# Nanobody substitutions at the interface with UPF0250 protein HMPREF1052_1112

The target was the Pasteurellaceae UPF0250 protein HMPREF1052_1112, possibly one domain of it: MATEQDFEKLKEVMEFPAKMTFKVAGINREGLAADLVAVVQQYLKGDYTPRETKSSKGTYNSVSIDIVAENFDQVETLYKELAKVDGVKLVI

The starting binder was a 114-residue nanobody (VHH): QVQLVETGGGLVQPGGSLRLSCTASGFTINGQYMTWYRQAPGKQRELVAVIGPDGSYTNYTDSVRGRFTISRDNTKNMVYLQMNSLKPEDTAVYYCNVALSGSWGQGTQVTVSS

This is the structural model for those sequences.
Amino acid sequence: MATEQDFEKLKEVMEFPAKMTFKVAGINREGLAADLVAVVQQYLKGDYTPRETKSSKGTYNSVSIDIVAENFDQVETLYKELAKVDGVKLVI
Amino acid sequence: QVQLVETGGGLVQPGGSLRLSCTASGFTINGQYMTWYRQAPGKQRELVAVIGPDGSYTNYTDSVRGRFTISRDNTKNMVYLQMNSLKPEDTAVYYCNVALSGSWGQGTQVTVSS
């Protein structure tokens, strides 16, 4: 749905540093939140405290991670790389 | 499911006003950058406005600056676009989006015509 053209236009107007939250929905598996934090730490040094919410049936986990991005490339990279983590269904 | 629903579009005369609403469901908009885009027939989709997670940061494309105001209500899970001093060139389908995630709504048509 979103294209590189959509991101390029947003890049022109966003200001950094930018506080934002990545919200990741995935299967409820051991280590999901830790794996996501590890990806964030790869690109943004720091300590992160993920917030987790299970679905009502416990099948899925929603993990929220607050970051302060220094530039647009970090944000774009994190959207792409978080989506690759095993068990991730959606990054928003 | 993650869903964005835009409402509030319509037909207005030049100089008129409309207020667009975007209702998010399946996720909360807390912590998200939210945007409005628009697409006129035969043109590429263009960014209109962006609002930061707590509403303190806003920005606009030059063609709407001073006429449009983006706002948000995180408790209602909604984003708004107040459009004043509308011009024929504002005619487009307007889309709400979660910035950078690519989650698009169906859009709402705004037509500015005498």

The site combined two helical regions of the target (Ala2 to Val13 and Phe72 to Tyr79), the Met14–Glu15 loop, and strand residues from Ala18 to Lys23 together with Leu90 and Ile92. The binder's CDR1 lay along the strands, CDR2 faced Val13 and the loop, and CDR3 reached the helices.

Numbering is sequential along each chain and follows no antibody scheme. Every substitution was in the binder, and each trial was compared with the baseline, the best design up to that point. All structures and outcomes were computed, and none was checked by experiment.

## CDR1 and CDR3 against the strands and helices

Trial 1 tested p.Tyr33Trp in CDR1 and gave a predicted gain. Tyr33 had packed against the target's Met14, Ala18 and Met20. Trp33 kept all three contacts and added a hydrogen bond to the backbone of target Lys19. The indole ring offers a broad nonpolar face and an NH donor, which probably suited this hydrophobic patch beside a strand. Elsewhere, binder Leu100 picked up target Glu76, while binder Arg45 lost its salt bridge to target Asp6 and binder Ala99 its backbone hydrogen bond to target Tyr79. Trp33 entered the baseline.

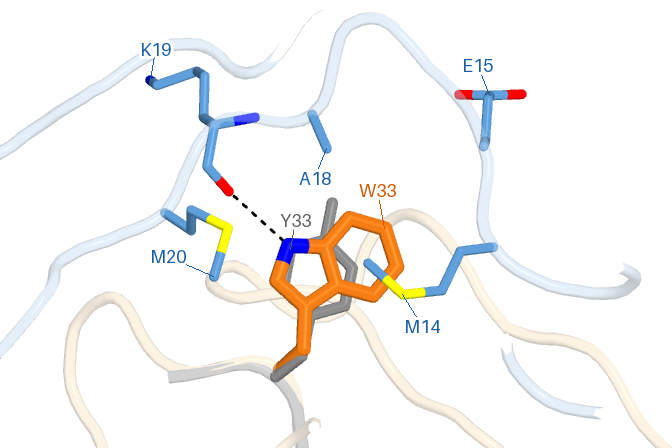
The p.Tyr33Trp substitution is shown with target Met14, Glu15, Ala18, Lys19 and Met20, with the old side chain gray, the new one orange and target residues blue. Here and below, any dashes link polar atoms that lie close in one sampled model; some don't hold up in repeat predictions, and the text doesn't count them.

In trial 2, p.Gln32Leu + p.Leu100Met produced a predicted gain. In CDR1, Gln32 had rested on target Lys23 and hydrogen-bonded to the backbone of Ile92, whereas Leu32 made nonpolar contact with both. In CDR3, Met100 retained leucine's contacts with target Phe7, Phe72, Val75, Glu76 and Tyr79, but not Leu10. The Arg45 salt bridge returned, and binder Val98 met target Ile92. Leucine may have suited the aliphatic stem of Lys23, and flexible methionine the aromatic cluster, but their contributions could not be separated. Both were carried forward.

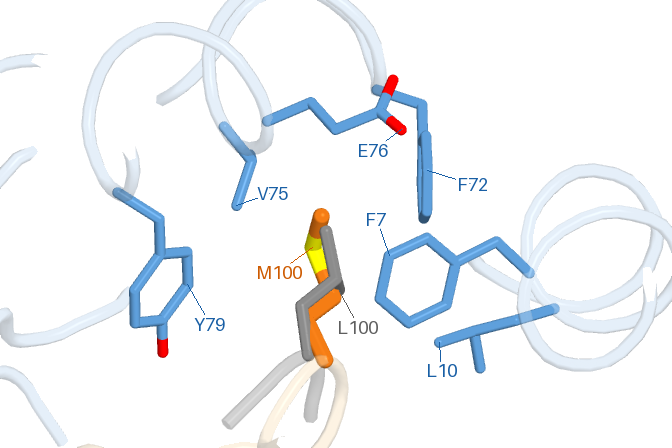
The p.Leu100Met substitution is shown with target Phe7, Leu10, Phe72, Val75, Glu76 and Tyr79.

Trial 3, p.Ile29Leu in CDR1, left the prediction essentially unchanged. Either isomer only grazed target Lys23, so little was at stake at the interface. A new hydrogen bond from binder Asn30 to Lys23 and a contact between binder Trp104 and target Ala2 brought no clear benefit. Ile29 was retained.

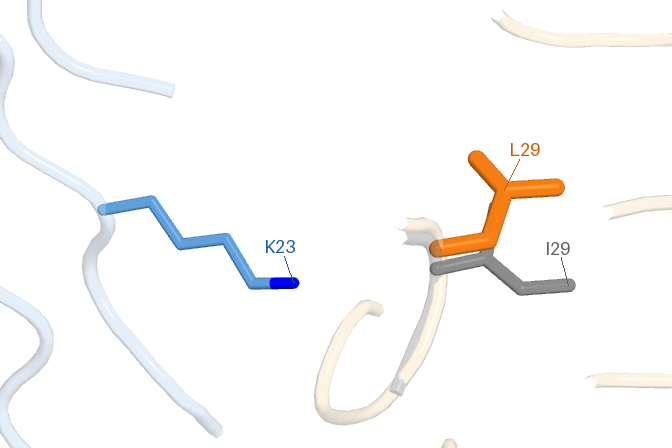
The p.Ile29Leu substitution is shown with target Lys23.

## Contacts with Val13, Lys23 and Ile92

The pair in trial 4, p.Tyr57Phe + p.Val98Ile, gave neither a predicted gain nor a loss. In CDR2, Phe57 still covered the target's Val13, Met14 and Glu15 but, lacking a hydroxyl, gave up the hydrogen bond to the Val13 backbone. That bond therefore appeared dispensable. In CDR3, Ile98 lay against target Ile92 as valine had, while binder Val2 lost touch with that residue. Neither substitution was kept.

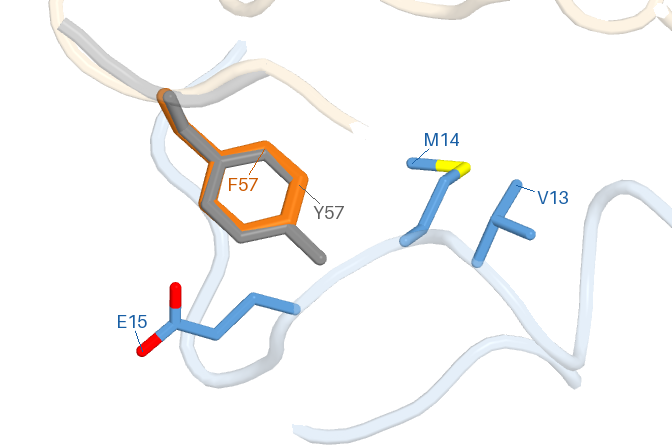
The p.Tyr57Phe substitution is shown with target Val13, Met14 and Glu15.

Trial 5 combined p.Thr28Tyr + p.Val98Ile and was neutral in the prediction. CDR1 position 28 lost its side-chain hydrogen bond to target Lys23 but kept the one made through its backbone. Binder Asn30 gained a bond to the same lysine, possibly in compensation. Ile98 again contacted target Ile92, and binder Val2 again lost that contact. The baseline stood.

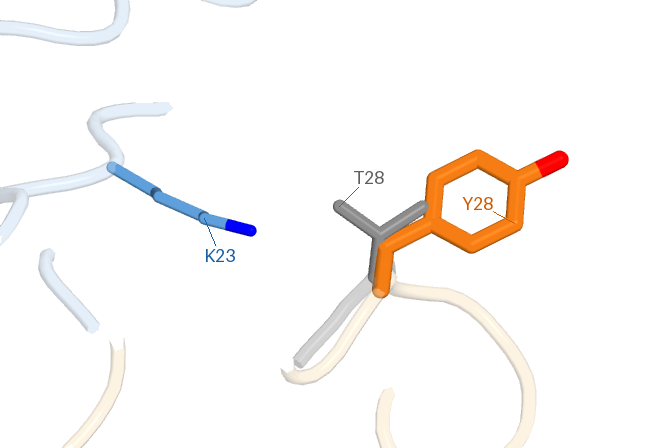
The p.Thr28Tyr substitution is shown with target Lys23.

For trial 6, p.Val50Asp + p.Tyr57Lys, the result was a large predicted loss. The variant could not be placed reliably on the target, so its contacts were unknown. In the baseline, these CDR2 residues covered largely nonpolar target surface: Val50 lay on Leu10 and Val13, and Tyr57 on Val13 through Glu15. Burying aspartate against aliphatic side chains would strip it of water without supplying a partner. This was a plausible cause, although Lys57 may have contributed. The pair was discarded.

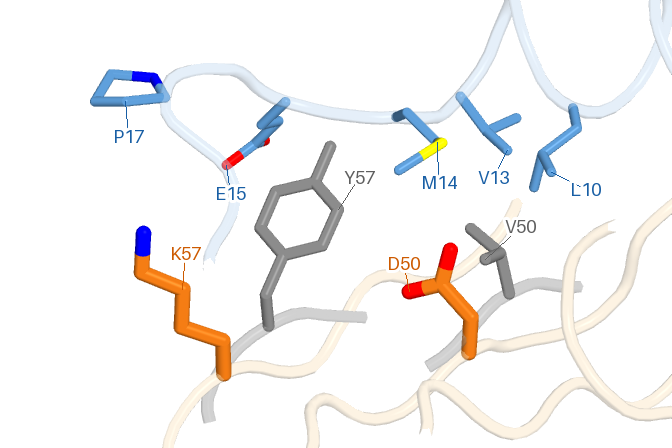
The p.Val50Asp + p.Tyr57Lys substitutions are shown with target Leu10, Val13, Met14, Glu15 and Pro17.

## CDR3 beside the target's N terminus

A predicted gain followed p.Ser101Arg + p.Gly102Ser in trial 7. Ser101 had only brushed target Ala2, and Arg101 was similarly marginal near Phe7. Gly102 had formed a backbone-to-backbone hydrogen bond with target Met1, whereas Ser102 rested against Thr3. Binder Met100 also lost its contact with target Val75. These small shifts did not explain the gain, and no salt bridge was seen for the arginine. Both substitutions joined the baseline.

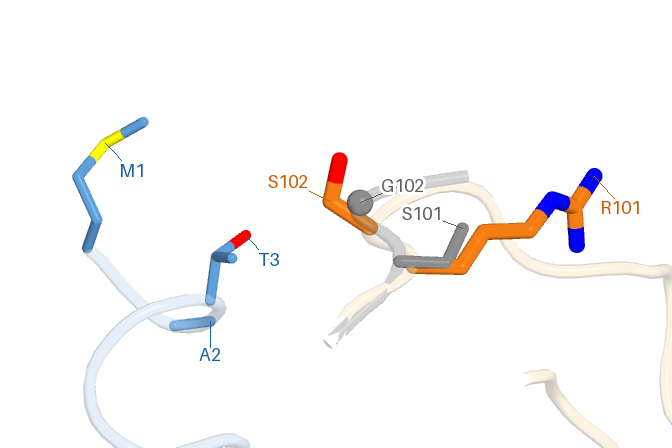
The p.Ser101Arg + p.Gly102Ser substitutions are shown with target Met1, Ala2 and Thr3.

## CDR1 and CDR2 along the strand and adjoining loop

Trial 8 introduced p.Leu32Arg + p.Tyr57Leu, with a large predicted loss. No dependable binding arrangement emerged. Leu32 had been lying against target Lys23, so arginine would have brought two positive charges together. Leucine at position 57 removed both the ring that covered target Val13 through Glu15 and its hydrogen-bonding hydroxyl. Charge repulsion was a reasonable but unproven explanation, and neither substitution was retained.

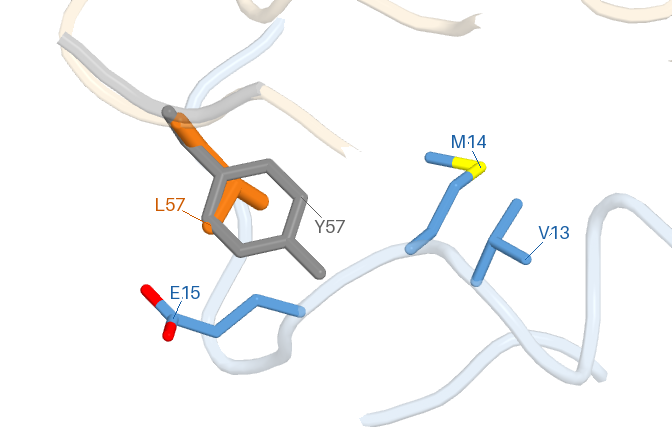
The p.Tyr57Leu substitution is shown in superimposed designs with target Val13, Met14 and Glu15.

In trial 9, p.Thr28Pro + p.Asn59Ser caused a large predicted loss, and the binder settled in a different orientation. Thr28 had held target Lys23 through both backbone and side chain, but Pro28 merely skimmed Met1. In CDR2, Asn59 had packed on target Val13 and hydrogen-bonded to its backbone, whereas Ser59 lay against Glu15. Proline restricts loop shape and serine has a shorter reach than asparagine, so either could have released an anchor. The baseline was kept.

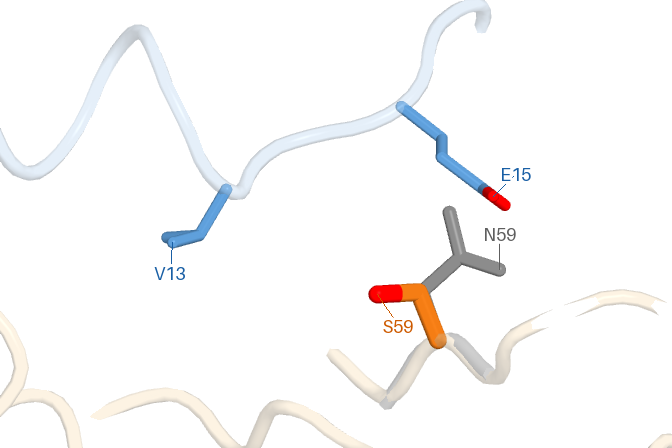
The p.Asn59Ser substitution is shown in superimposed designs with target Val13 and Glu15.

Trial 10 paired p.Leu32Tyr + p.Arg101Lys and led to a large predicted loss. The modelled complex was too uncertain for contacts to be assigned. Lysine preserved the charge at a position that had hardly touched the target, so suspicion fell more on the bulky, rigid tyrosine ring beside target Lys23. However, Arg101 had arrived with an unexplained gain, and a role for it could not be excluded. Both substitutions were dropped.

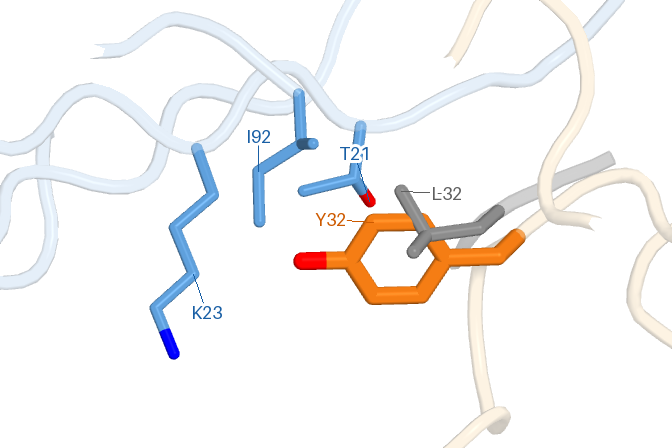
The p.Leu32Tyr substitution is shown with target Thr21, Lys23 and Ile92.

With p.Thr35Asp + p.Asn59Arg, trial 11 also showed a large predicted loss. Arg59 stayed against target Val13 and formed a salt bridge with Glu15, but lost asparagine's hydrogen bond to the Val13 backbone. Asp35, like the CDR1 threonine it replaced, made only glancing contact with target Leu10. A carboxylate near that nonpolar residue may have been costly, as may the missing hydrogen bond, which was also absent with Ser59. The salt bridge did not rescue the pair, which was set aside.

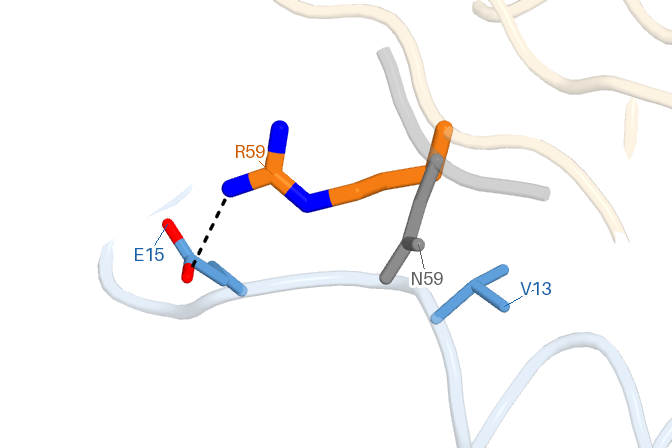
The p.Asn59Arg substitution is shown with target Val13 and Glu15.

Trial 12 examined p.Val50Ile + p.Tyr57Gln and found no appreciable predicted change. Ile50 contacted target Val13 and Met14 instead of Leu10 and Val13. Gln57 gave up tyrosine's packing and hydrogen bond, and only approached target Glu15 and Pro17. An aromatic residue was thus not essential at position 57, at least alongside Ile50. By inference, the losses in trials 6 and 8 were not simply due to removing the ring. The baseline did not change.

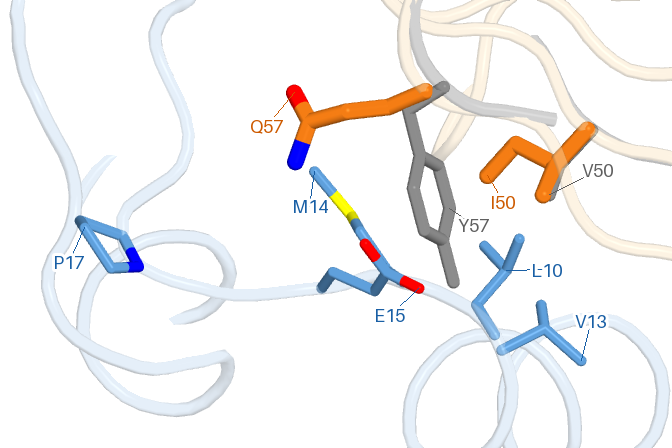
The p.Val50Ile + p.Tyr57Gln substitutions are shown with target Leu10, Val13, Met14, Glu15 and Pro17.

The combination p.Gly31Ala + p.Val50Ile yielded a predicted loss in trial 13. In CDR1, Ala31 preserved glycine's backbone-to-backbone hydrogen bond with target Thr21, and Ile50 shifted toward Met14 as before. Binder Met100 regained target Leu10, but binder Trp33 lost target Met20. Because Ile50 had been tolerated in trial 12, the added methyl at position 31 was the likelier cause, perhaps by disturbing the loop that carried Trp33. The substitution was never tested alone, and the pair was not adopted.

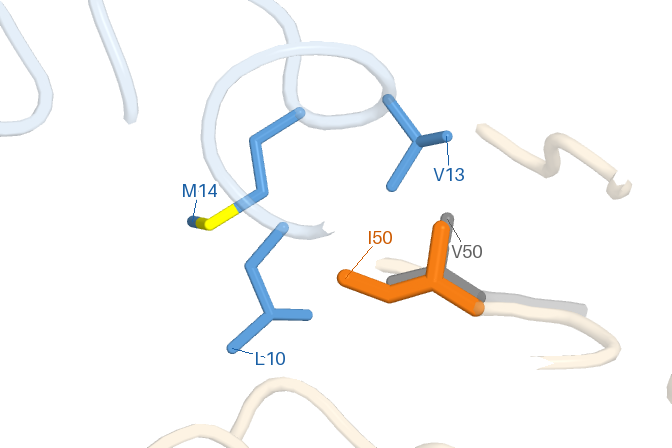
The p.Val50Ile substitution is shown with target Leu10, Val13 and Met14.

## CDR3 and the facing CDR1 loop

In trial 14, p.Ile29Leu + p.Val98Leu resulted in a large predicted loss, which the contacts did not explain. Leu29 remained at the fringe of target Lys23, Leu98 still met target Ile92, and binder Met100 recovered target Val75. Leu29 alone had been neutral on an earlier baseline, pointing toward Leu98. Valine and the tolerated isoleucine both branch at the β-carbon, unlike leucine, so that shape may have helped support the base of CDR3. Ile29 and Val98 stayed.

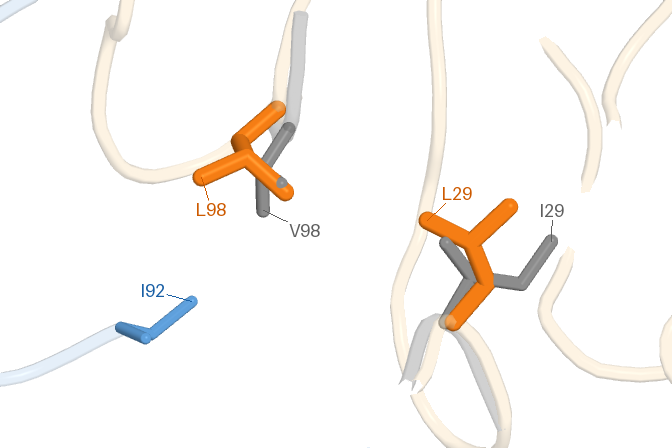
The p.Ile29Leu + p.Val98Leu substitutions are shown with target Ile92.

Trial 15, p.Ser102Met, made little predicted difference. Serine's contact with target Thr3 gave way to packing against Ala2 and Phe7, plus a backbone-to-backbone hydrogen bond with Ala2. Chain ends are often mobile, which might explain why extra contacts there offered no advantage. Ser102 remained in the baseline.

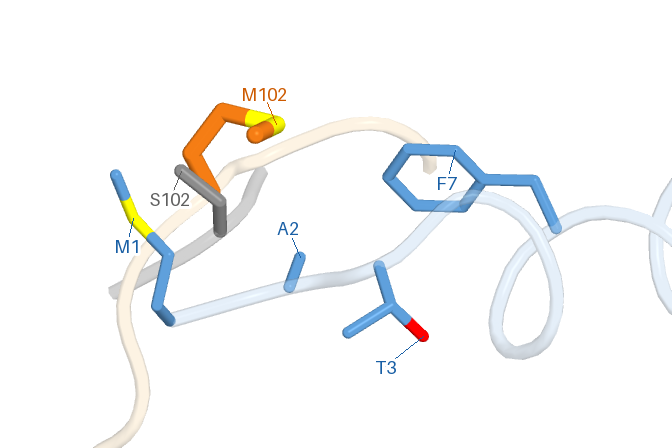
The p.Ser102Met substitution is shown with target Met1, Ala2, Thr3 and Phe7.

Trial 16 applied p.Gly31Leu + p.Ala99Ser and gave a large predicted loss. No credible placement on the target was obtained. Gly31 had paired its backbone with target Thr21, while Ala99 in CDR3 had lightly touched target Leu10 and Tyr79. Together with trial 13, the result suggested that position 31 had little room for a side chain or needed glycine's flexibility. A serine hydroxyl near nonpolar surface could also have contributed. Neither substitution was kept.

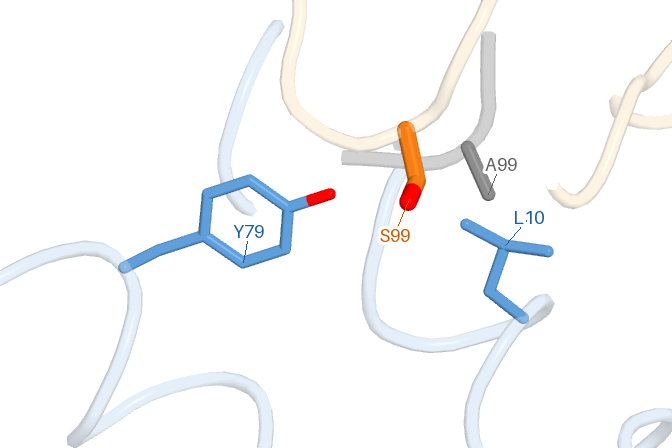
The p.Ala99Ser substitution is shown in superimposed designs with target Leu10 and Tyr79.

## The assembled interface

The best design was that of trial 7, carrying p.Gln32Leu + p.Tyr33Trp + p.Leu100Met + p.Ser101Arg + p.Gly102Ser. It showed a large predicted gain over the starting binder, with a confidently modelled interface.

Its sequence was: QVQLVETGGGLVQPGGSLRLSCTASGFTINGLWMTWYRQAPGKQRELVAVIGPDGSYTNYTDSVRGRFTISRDNTKNMVYLQMNSLKPEDTAVYYCNVAMRSSWGQGTQVTVSS

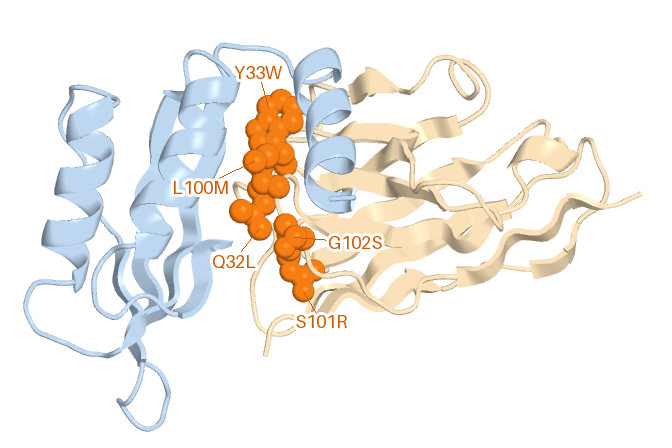
The whole final complex is shown with the target pale blue, the binder pale orange and the side chains that differ from the start as orange spheres.

Along the target's strands, the predictions favored Trp33 over Met14, Ala18 and Met20, the only gain traced to a single substitution. They also favored glycine at binder position 31 opposite target Thr21, and aliphatic Leu32 beside target Lys23, which was further held by the backbones of binder residues 28 and 30. A β-branched residue at position 98 suited target Ile92.

On the helical side, the favored design placed hydrophobic Met100 among target Phe7, Phe72 and Tyr79, nonpolar Leu47 and Val50 over target Leu10 and Val13, and Asn59 at the Val13 backbone. Framework Tyr37 and Arg45 engaged target Asp6. Arg101 and Ser102 were favored as a pair for unclear reasons, and position 57 accepted tyrosine, phenylalanine or glutamine in the combinations tested.

The predictions argued against aspartate at binder positions 35 or 50, arginine or tyrosine at 32, proline at 28, leucine at 98, and replacement of Gly31 or Asn59. Each of these cautions rested on paired substitutions and so remained an inference.